# Shaping a minibinder against a TIGR04076 family protein

The target is a bacterial protein of the TIGR04076 family, or possibly one domain of it.

Target sequence: MEFSEEKVKAISQARGMKPVRVTLVEKIGVCPHEVGDNFLYHHPMFTPQGVCGVAAHSMMPFVQRSADGVPSWEKDNPAIYLIHCPSKKGTIWRIERAE

Starting binder, 80 residues: MTKEEIAKLVDKNPKFLGFENQDNYYMFAMDIDGAIVQVLIYKDDEDEAYVRVTDEDGSHSFIISRKEAFELFDRVLERQ

Modelled complex:
Amino acid sequence: MEFSEEKVKAISQARGMKPVRVTLVEKIGVCPHEVGDNFLYHHPMFTPQGVCGVAAHSMMPFVQRSADGVPSWEKDNPAIYLIHCPSKKGTIWRIERAE
Amino acid sequence: MTKEEIAKLVDKNPKFLGFENQDNYYMFAMDIDGAIVQVLIYKDDEDEAYVRVTDEDGSHSFIISRKEAFELFDRVLERQ
């Protein structure tokens, strides 16, 4: 029994969701990624391989909001979400539409 | 929200949030009636999946079968 990953991708496409890029911008604690590392969500409802699971879980609702064009709470830069991954001291990720 | 409540509500108006295929687990999440439901399935040969429900009252967890997790996933996607 397997998950139908193609259905997840198809839902992203049918909803017209735009690709989203997440970028590690600040490393406060330890993390397997390095500042500047980035990942492209070709299908925003499908997390790309390689993203740390804690970060991915933290970002998931905001990747979807970014893909839908919902403005963030960053008044000076509402096209960008800044999300704190809580792994110990944590990390800061920037989430934005890739296009 | 209980396992039985999730089963009833998923047929109404669930919002699929996303899916992960990580090295050692799958995870998918949905919003059902204002509650965030996360389902975690370890890829090593276990027969169980772990559900965490977070709502205005806090969060709680319970176990469902791996089969139930796959069925839930399919039903939620059919509603999208």

The site takes in the target's N-terminal residues and the helix that follows, a loop bearing Met45 and Thr47, a helical stretch from Gly53 to Asp68, and Trp73 in a further loop. All structures and effects on binding described here come from computational prediction, not laboratory experiment.

Each design is made from, and compared with, the best so far, called the working design. Initially this is the starting binder, which has no reliable predicted position on the target.

## 1. Positions 17 and 67

Changing binder leucine 17 to histidine in strand 1 and lysine 67 to isoleucine in helix 2 produces weaker predicted binding. Neither version settles on the target, so no contacts explain the difference.

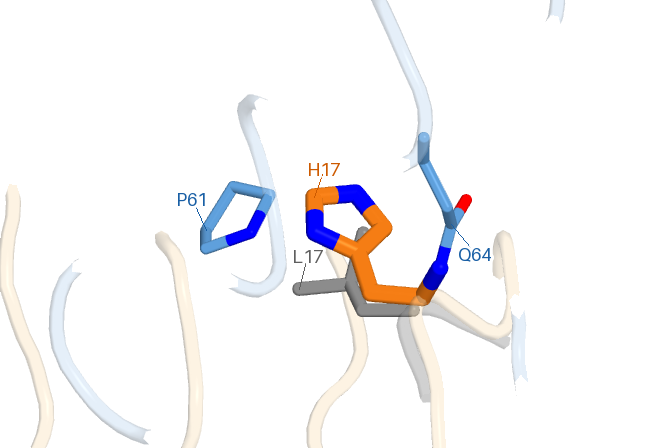
Leucine 17 to histidine near target Pro61 and Gln64, with the old side chain gray, the new one orange and target residues blue. The close-ups each come from a single predicted structure, whose polar contacts are dashed; only those that persist from model to model count as bonds in the text.

## 2. Positions 19, 22 and 29

Substituting phenylalanine 19 to tryptophan and glutamine 22 to asparagine in strand 1, with alanine 29 to threonine in strand 2, is a predicted loss for binding. Two side chains grow and one shortens, but the binder's placement remains uncertain and the cause unknown.

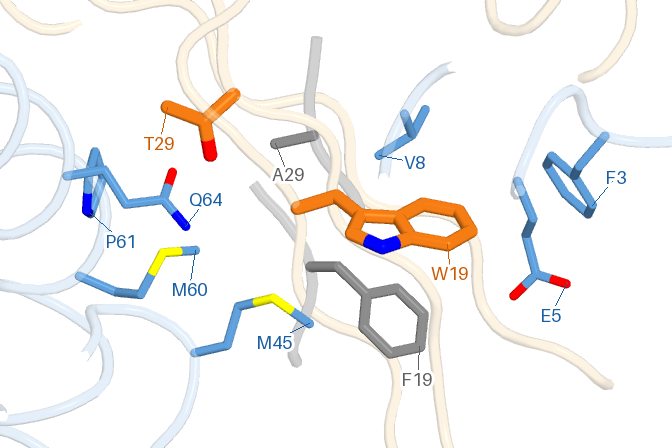
Phenylalanine 19 to tryptophan and alanine 29 to threonine, with target residues including Phe3, Val8, Met60 and Pro61.

## 3. Positions 27, 67 and 73

With methionine 27 to isoleucine in strand 2, plus lysine 67 to tyrosine and phenylalanine 73 to tyrosine in helix 2, the binder is expected to bind less avidly. Again there is no dependable interface to interpret.

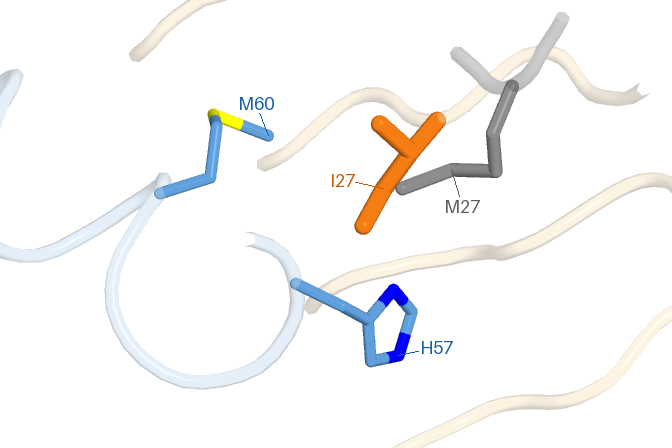
Methionine 27 to isoleucine, with target His57 and Met60.

## 4. Position 17

What leucine 17 to valine produces is weaker predicted binding. Valine is smaller and generally suits strands, yet the binder still finds no definite seat. The starting sequence remains the working design.

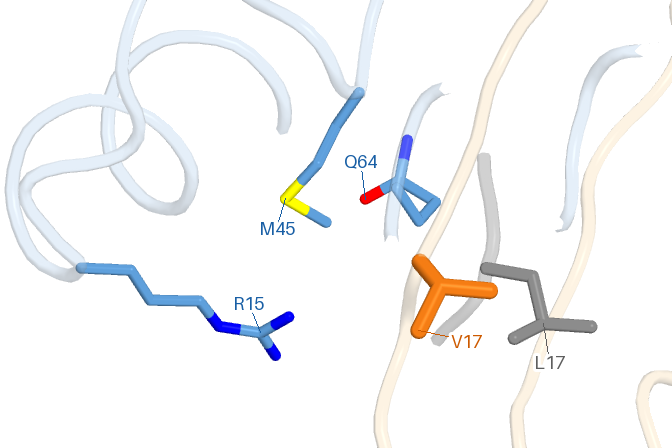
Leucine 17 to valine, with target Arg15, Met45 and Gln64.

## 5. Positions 20, 70 and 73

Changing glutamate 20 to leucine in strand 1, with phenylalanine 70 to valine and phenylalanine 73 to tyrosine in helix 2, is a predicted gain for binding. A well-defined complex now appears. Binder Leu20 rests against target Thr47, Ala56 and Met60, a largely nonpolar patch that probably suits leucine better than a charged glutamate.

Binder Val70 meets target Glu2 and Phe3, while Tyr73 lies against Phe3, Ser4 and Val8 and hydrogen bonds to the Ser4 backbone. No single substitution can take the credit, and Tyr73 was also present in design 3. All three enter the working design.

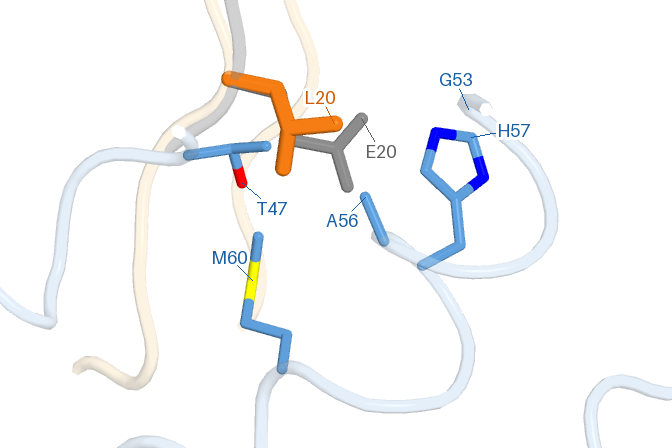
Glutamate 20 to leucine, with target Thr47, Gly53, Ala56, His57 and Met60.

## 6. Position 26

With tyrosine 26 to phenylalanine in strand 2, the binder is expected to bind far less avidly. Binder Tyr26 packs against target Phe3, and removing just its hydroxyl leaves the complex undefined. That contact does not explain so large an effect, since the ring remains; the hydroxyl might support the binder's own fold.

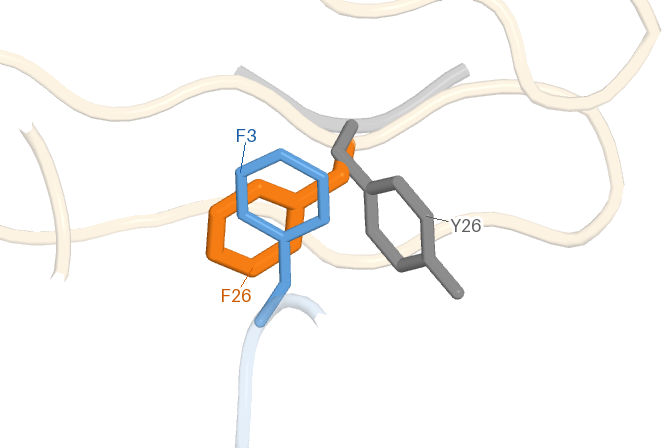
Tyrosine 26 to phenylalanine beside target Phe3, with the variant laid onto the earlier design's pose.

## 7. Positions 15 and 26

Lysine 15 to arginine in strand 1, together with tyrosine 26 to asparagine, produces much weaker predicted binding. Binder Lys15 only grazes target Gln64, whereas Tyr26 offers a ring to Phe3, and the variant has no reliable placement. Design 6 makes the loss of tyrosine the likelier cause.

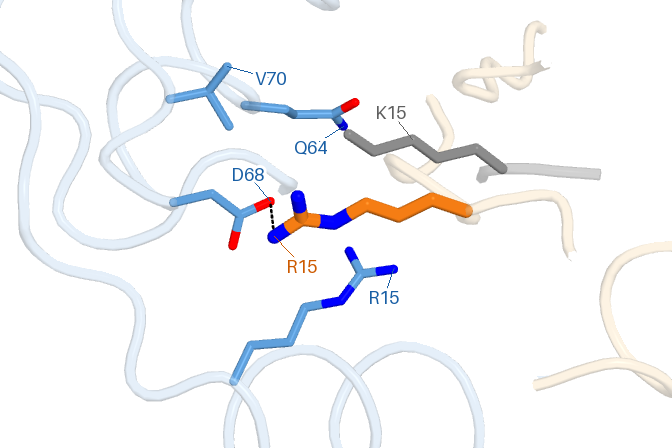
Lysine 15 to arginine, with target Arg15, Gln64, Asp68 and Val70.

## 8. Positions 16 and 66

Substituting phenylalanine 16 to leucine in strand 1 and arginine 66 to leucine in helix 2 is a predicted loss. In the working design, Phe16 covers target Val8 and Met45, its backbone hydrogen bonds to Gln64, and Arg66 forms a salt bridge with target Glu2. Leucine offers less surface than the ring and cannot pair with an acid, so either change could explain why the binder loses its defined position.

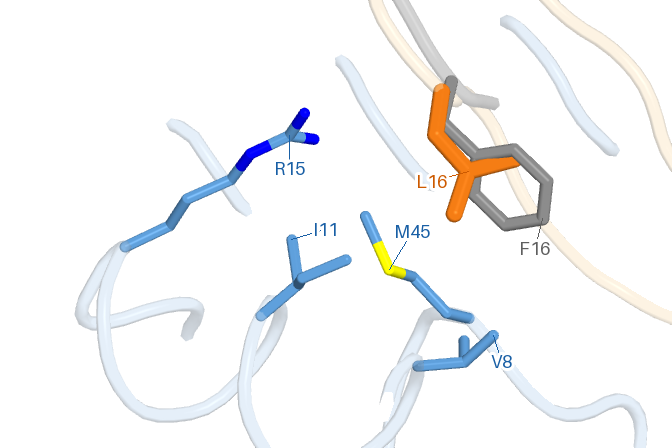
Phenylalanine 16 to leucine, with target Val8, Ile11, Arg15 and Met45.

## 9. Positions 15 and 27

With lysine 15 to arginine and methionine 27 to serine, the binder is expected to bind far more avidly. Where lysine merely brushed target Gln64, arginine lies against it and forms a hydrogen bond. In strand 2, serine trades methionine's packing on target His57 and Met60 for a hydrogen bond to His57, and binder Leu20 now reaches that histidine too.

A small polar side chain may let the strands sit closer around the histidine, although the two substitutions are not tested singly. Both are carried forward.

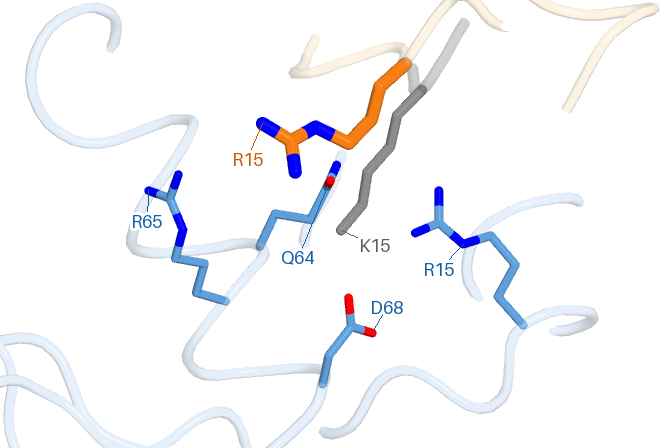
Lysine 15 to arginine, with target Arg15, Gln64, Arg65 and Asp68.

## 10. Positions 19, 66 and 73

Phenylalanine 19 to leucine, arginine 66 to leucine and tyrosine 73 to threonine together produce much weaker predicted binding. Binder Phe19 sits among target Phe3, Glu5, Val8 and Phe46, with backbone hydrogen bonds to Met45 and Thr47. The variant gives up that ring, the Arg66 salt bridge to Glu2, and the tyrosine that reaches the Ser4 backbone. All three grip the target's N-terminal segment, which plausibly explains why no clear complex survives.

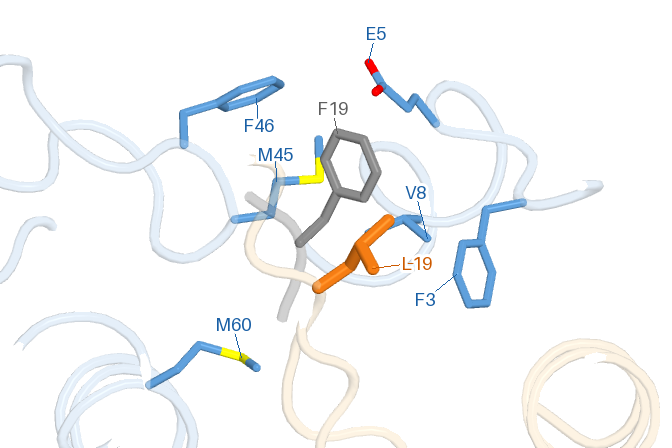
Phenylalanine 19 to leucine, with target Phe3, Glu5, Val8, Met45, Phe46 and Met60.

## 11. Positions 70 and 80

Changing valine 70 to tryptophan and the C-terminal glutamine 80 to tyrosine is a large predicted loss. Binder Val70 fits against target Glu2 and Phe3, and Gln80 against Ile11; with two bulky rings there, the binder has no settled position. Crowding at 70 would agree with the phenylalanine in the earlier unplaced designs, but position 80 may contribute.

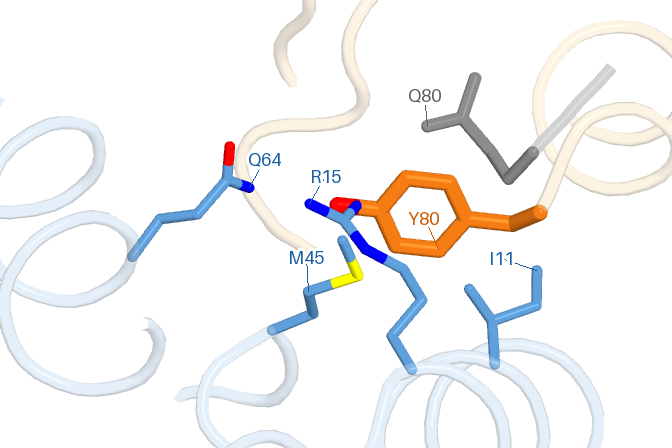
Glutamine 80 to tyrosine near target Ile11, Arg15, Met45 and Gln64, with the variant laid onto the earlier design's pose.

## 12. Position 36

With isoleucine 36 to valine in strand 3, the binder is expected to bind less avidly. Neither side chain touches the target consistently here, so the contacts leave the cost of one missing carbon unexplained.

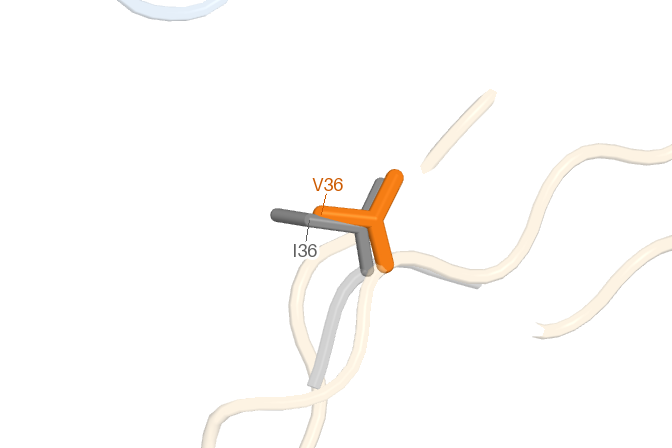
Isoleucine 36 to valine, with no target residue near enough to be drawn.

## 13. Positions 17 and 73

What leucine 17 to phenylalanine and tyrosine 73 to phenylalanine produce is weaker predicted binding. Binder residue 17 meets target Met60 and Pro61 either way. Phe73 still touches Phe3 and Val8 but loses Ser4, including the backbone hydrogen bond.

Elsewhere, binder Arg66 gains packing on Glu2, while Gln38 stops packing on His57. The missing tyrosine hydroxyl is a reasonable suspect, though the larger residue 17 could share the blame.

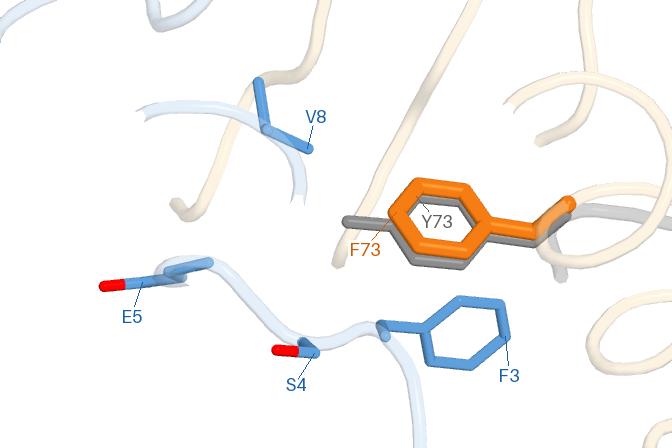
Tyrosine 73 to phenylalanine, with target Phe3, Ser4, Glu5 and Val8.

## 14. Position 25

Tyrosine 25 to phenylalanine in strand 2 is a predicted gain. The tyrosine hardly reaches target Gly53, whereas phenylalanine packs against both Gly53 and His57. Glycine leaves the helix surface exposed, and a ring without a hydroxyl can presumably settle there more closely.

Strand 1 also rearranges. Binder Arg15 and the Phe16 backbone give up their hydrogen bonds to target Gln64 and instead engage the target's own Arg15, while Leu17 shifts from Met60 to Gln64. Phe25 joins the working design.

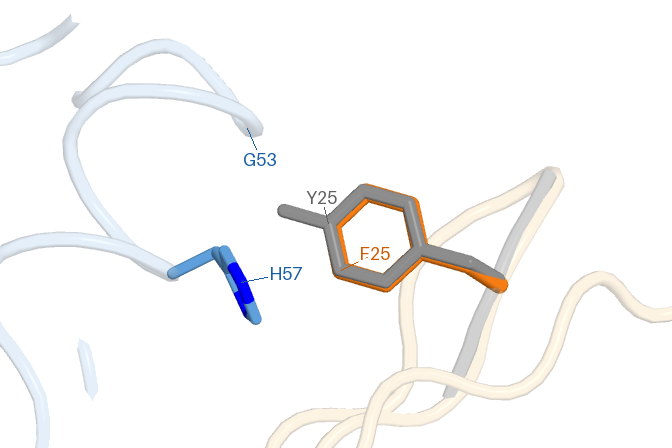
Tyrosine 25 to phenylalanine beside target Gly53 and His57, with the old binder laid onto the new pose.

## 15. Positions 38, 56 and 77

With glutamine 38 to phenylalanine in strand 3, glutamate 56 to valine in a loop and leucine 77 to glutamate in helix 2, the binder is expected to bind far less avidly. Binder Gln38 hydrogen bonds to the target His57 backbone and packs on His57 and Pro61; Glu56 lies against Trp73, and Leu77 against Lys7 and Val8. The variant cannot be placed reliably. Phenylalanine cannot make glutamine's hydrogen bond, and a charge beside Val8 may be costly, but the effects are inseparable.

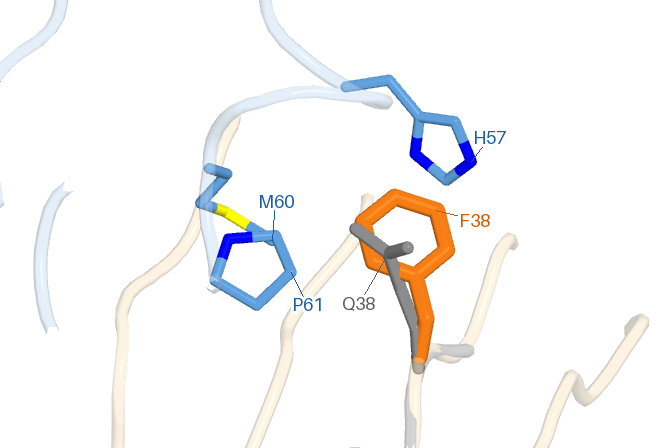
Glutamine 38 to phenylalanine near target His57, Met60 and Pro61, with the variant laid onto the earlier design's pose.

## 16. Positions 15, 38 and 54

Arginine 15 to glutamate, glutamine 38 to serine and, in strand 4, threonine 54 to serine produce much weaker predicted binding. Binder Arg15 forms a salt bridge with target Asp68 and packs against target Arg15 despite their like charges; glutamate only skims Gln64. Ser38 scarcely reaches His57, and Ser54 loses threonine's steady contact with Trp73.

The binder stays docked but shifts: Phe16 returns its hydrogen bond to Gln64 and Phe19 regains Met45 and Phe46, while Leu17 leaves Gln64 and Phe25 leaves His57. Shorter side chains and a reversed charge near Asp68 may all contribute.

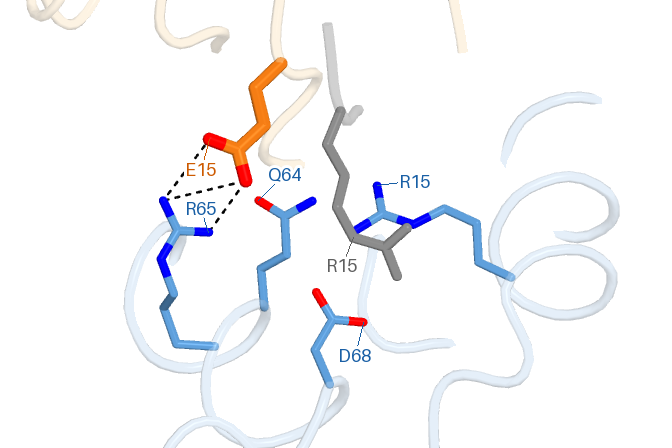
Arginine 15 to glutamate, with target Arg15, Gln64, Arg65 and Asp68.

## 17. Positions 16, 69 and 77

Substituting phenylalanine 16 to tyrosine, with alanine 69 to aspartate and leucine 77 to methionine in helix 2, is a large predicted loss. Binder Phe16 nestles among target Val8, Ile11 and Met45, Ala69 just touches Phe3, and Leu77 rests on Lys7 and Val8. The variant has no definite placement, perhaps because it brings a hydroxyl and a charge to nonpolar surfaces.

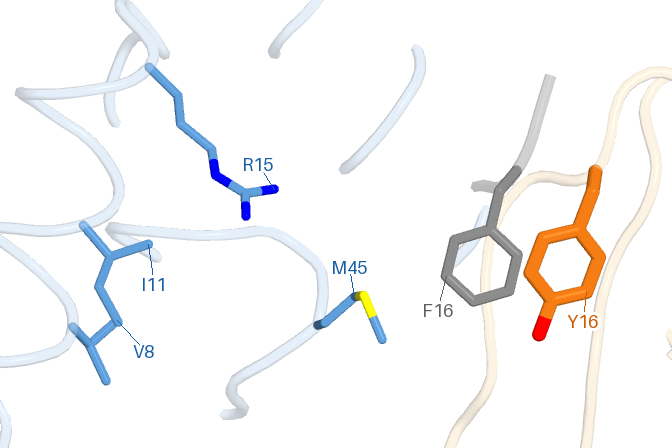
Phenylalanine 16 to tyrosine, with target Val8, Ile11, Arg15 and Met45.

## 18. Positions 16 and 56

With phenylalanine 16 to tyrosine and glutamate 56 to methionine, the binder is expected to bind far less avidly. The contacts of Phe16 with its nonpolar patch and Glu56 with target Trp73 vanish along with any clear complex. Tyr16 is shared with design 17, suggesting a poorly accommodated hydroxyl, but Glu56 is also replaced in design 15, so neither is cleared.

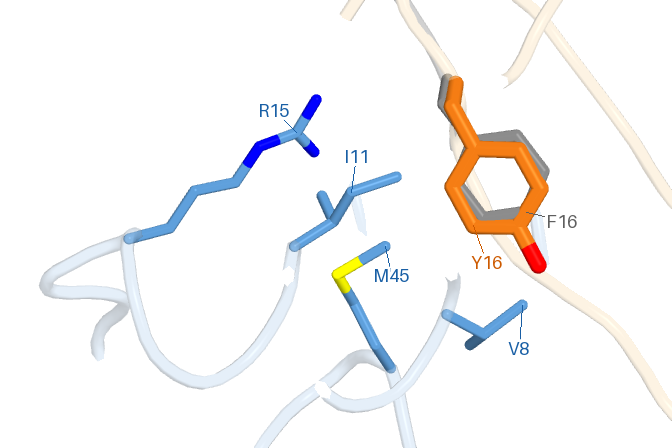
Phenylalanine 16 to tyrosine, again with target Val8, Ile11, Arg15 and Met45.

## What this target wants from a binder

Design 14 is the best overall, with a confidently modelled interface and much stronger predicted binding than the start. It carries Arg15, Leu20, Phe25, Ser27, Val70 and Tyr73.

Final binder: MTKEEIAKLVDKNPRFLGFLNQDNFYSFAMDIDGAIVQVLIYKDDEDEAYVRVTDEDGSHSFIISRKEAVELYDRVLERQ

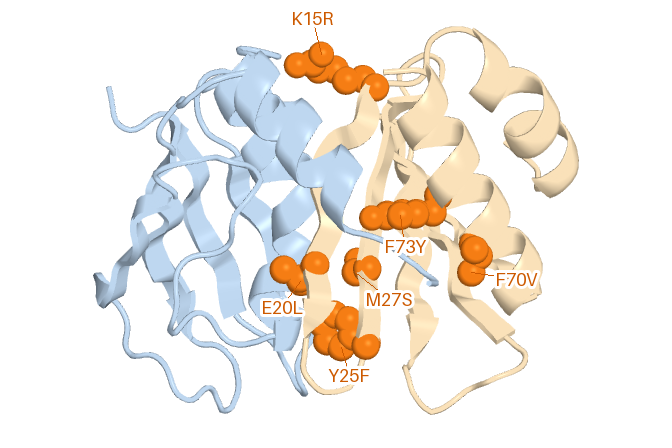
The final complex, with the target pale blue, the binder pale orange and side chains that differ from the start as orange spheres.

Around the target's N-terminal segment, the predictions favor an aromatic-rich surface. Binder Phe19, Tyr26, Phe28 and Tyr73 gather around target Phe3 with the compact Val70, while Phe16 and Leu77 cover Val8. Polar groups complete this patch: binder Arg66 pairs with Glu2, Asn21 with Glu5, and Tyr73 with the Ser4 backbone.

Along the target's His57 helix, they favor nonpolar packing from binder Leu17, Leu20, Phe25 and Ile36, which in this complex reaches Pro61, Phe62 and Arg65. Small, polar Ser27 and longer Gln38 hydrogen bond to His57. At the edges, binder Arg15 and Asp31 pair with target Asp68 and Arg65 respectively, and Thr54 and Glu56 rest on Trp73.

The single substitutions give the firmest guidance: the predictions favor phenylalanine at 25, tyrosine at 26 and isoleucine over valine at 36, so each hydroxyl must be judged in its own setting. More tentatively, since these changes come in combination, they argue against tyrosine or leucine at 16, bulk at 70, acids at 15, 20, 69 or 77, and giving up the polar contacts at 38, 66 and 73.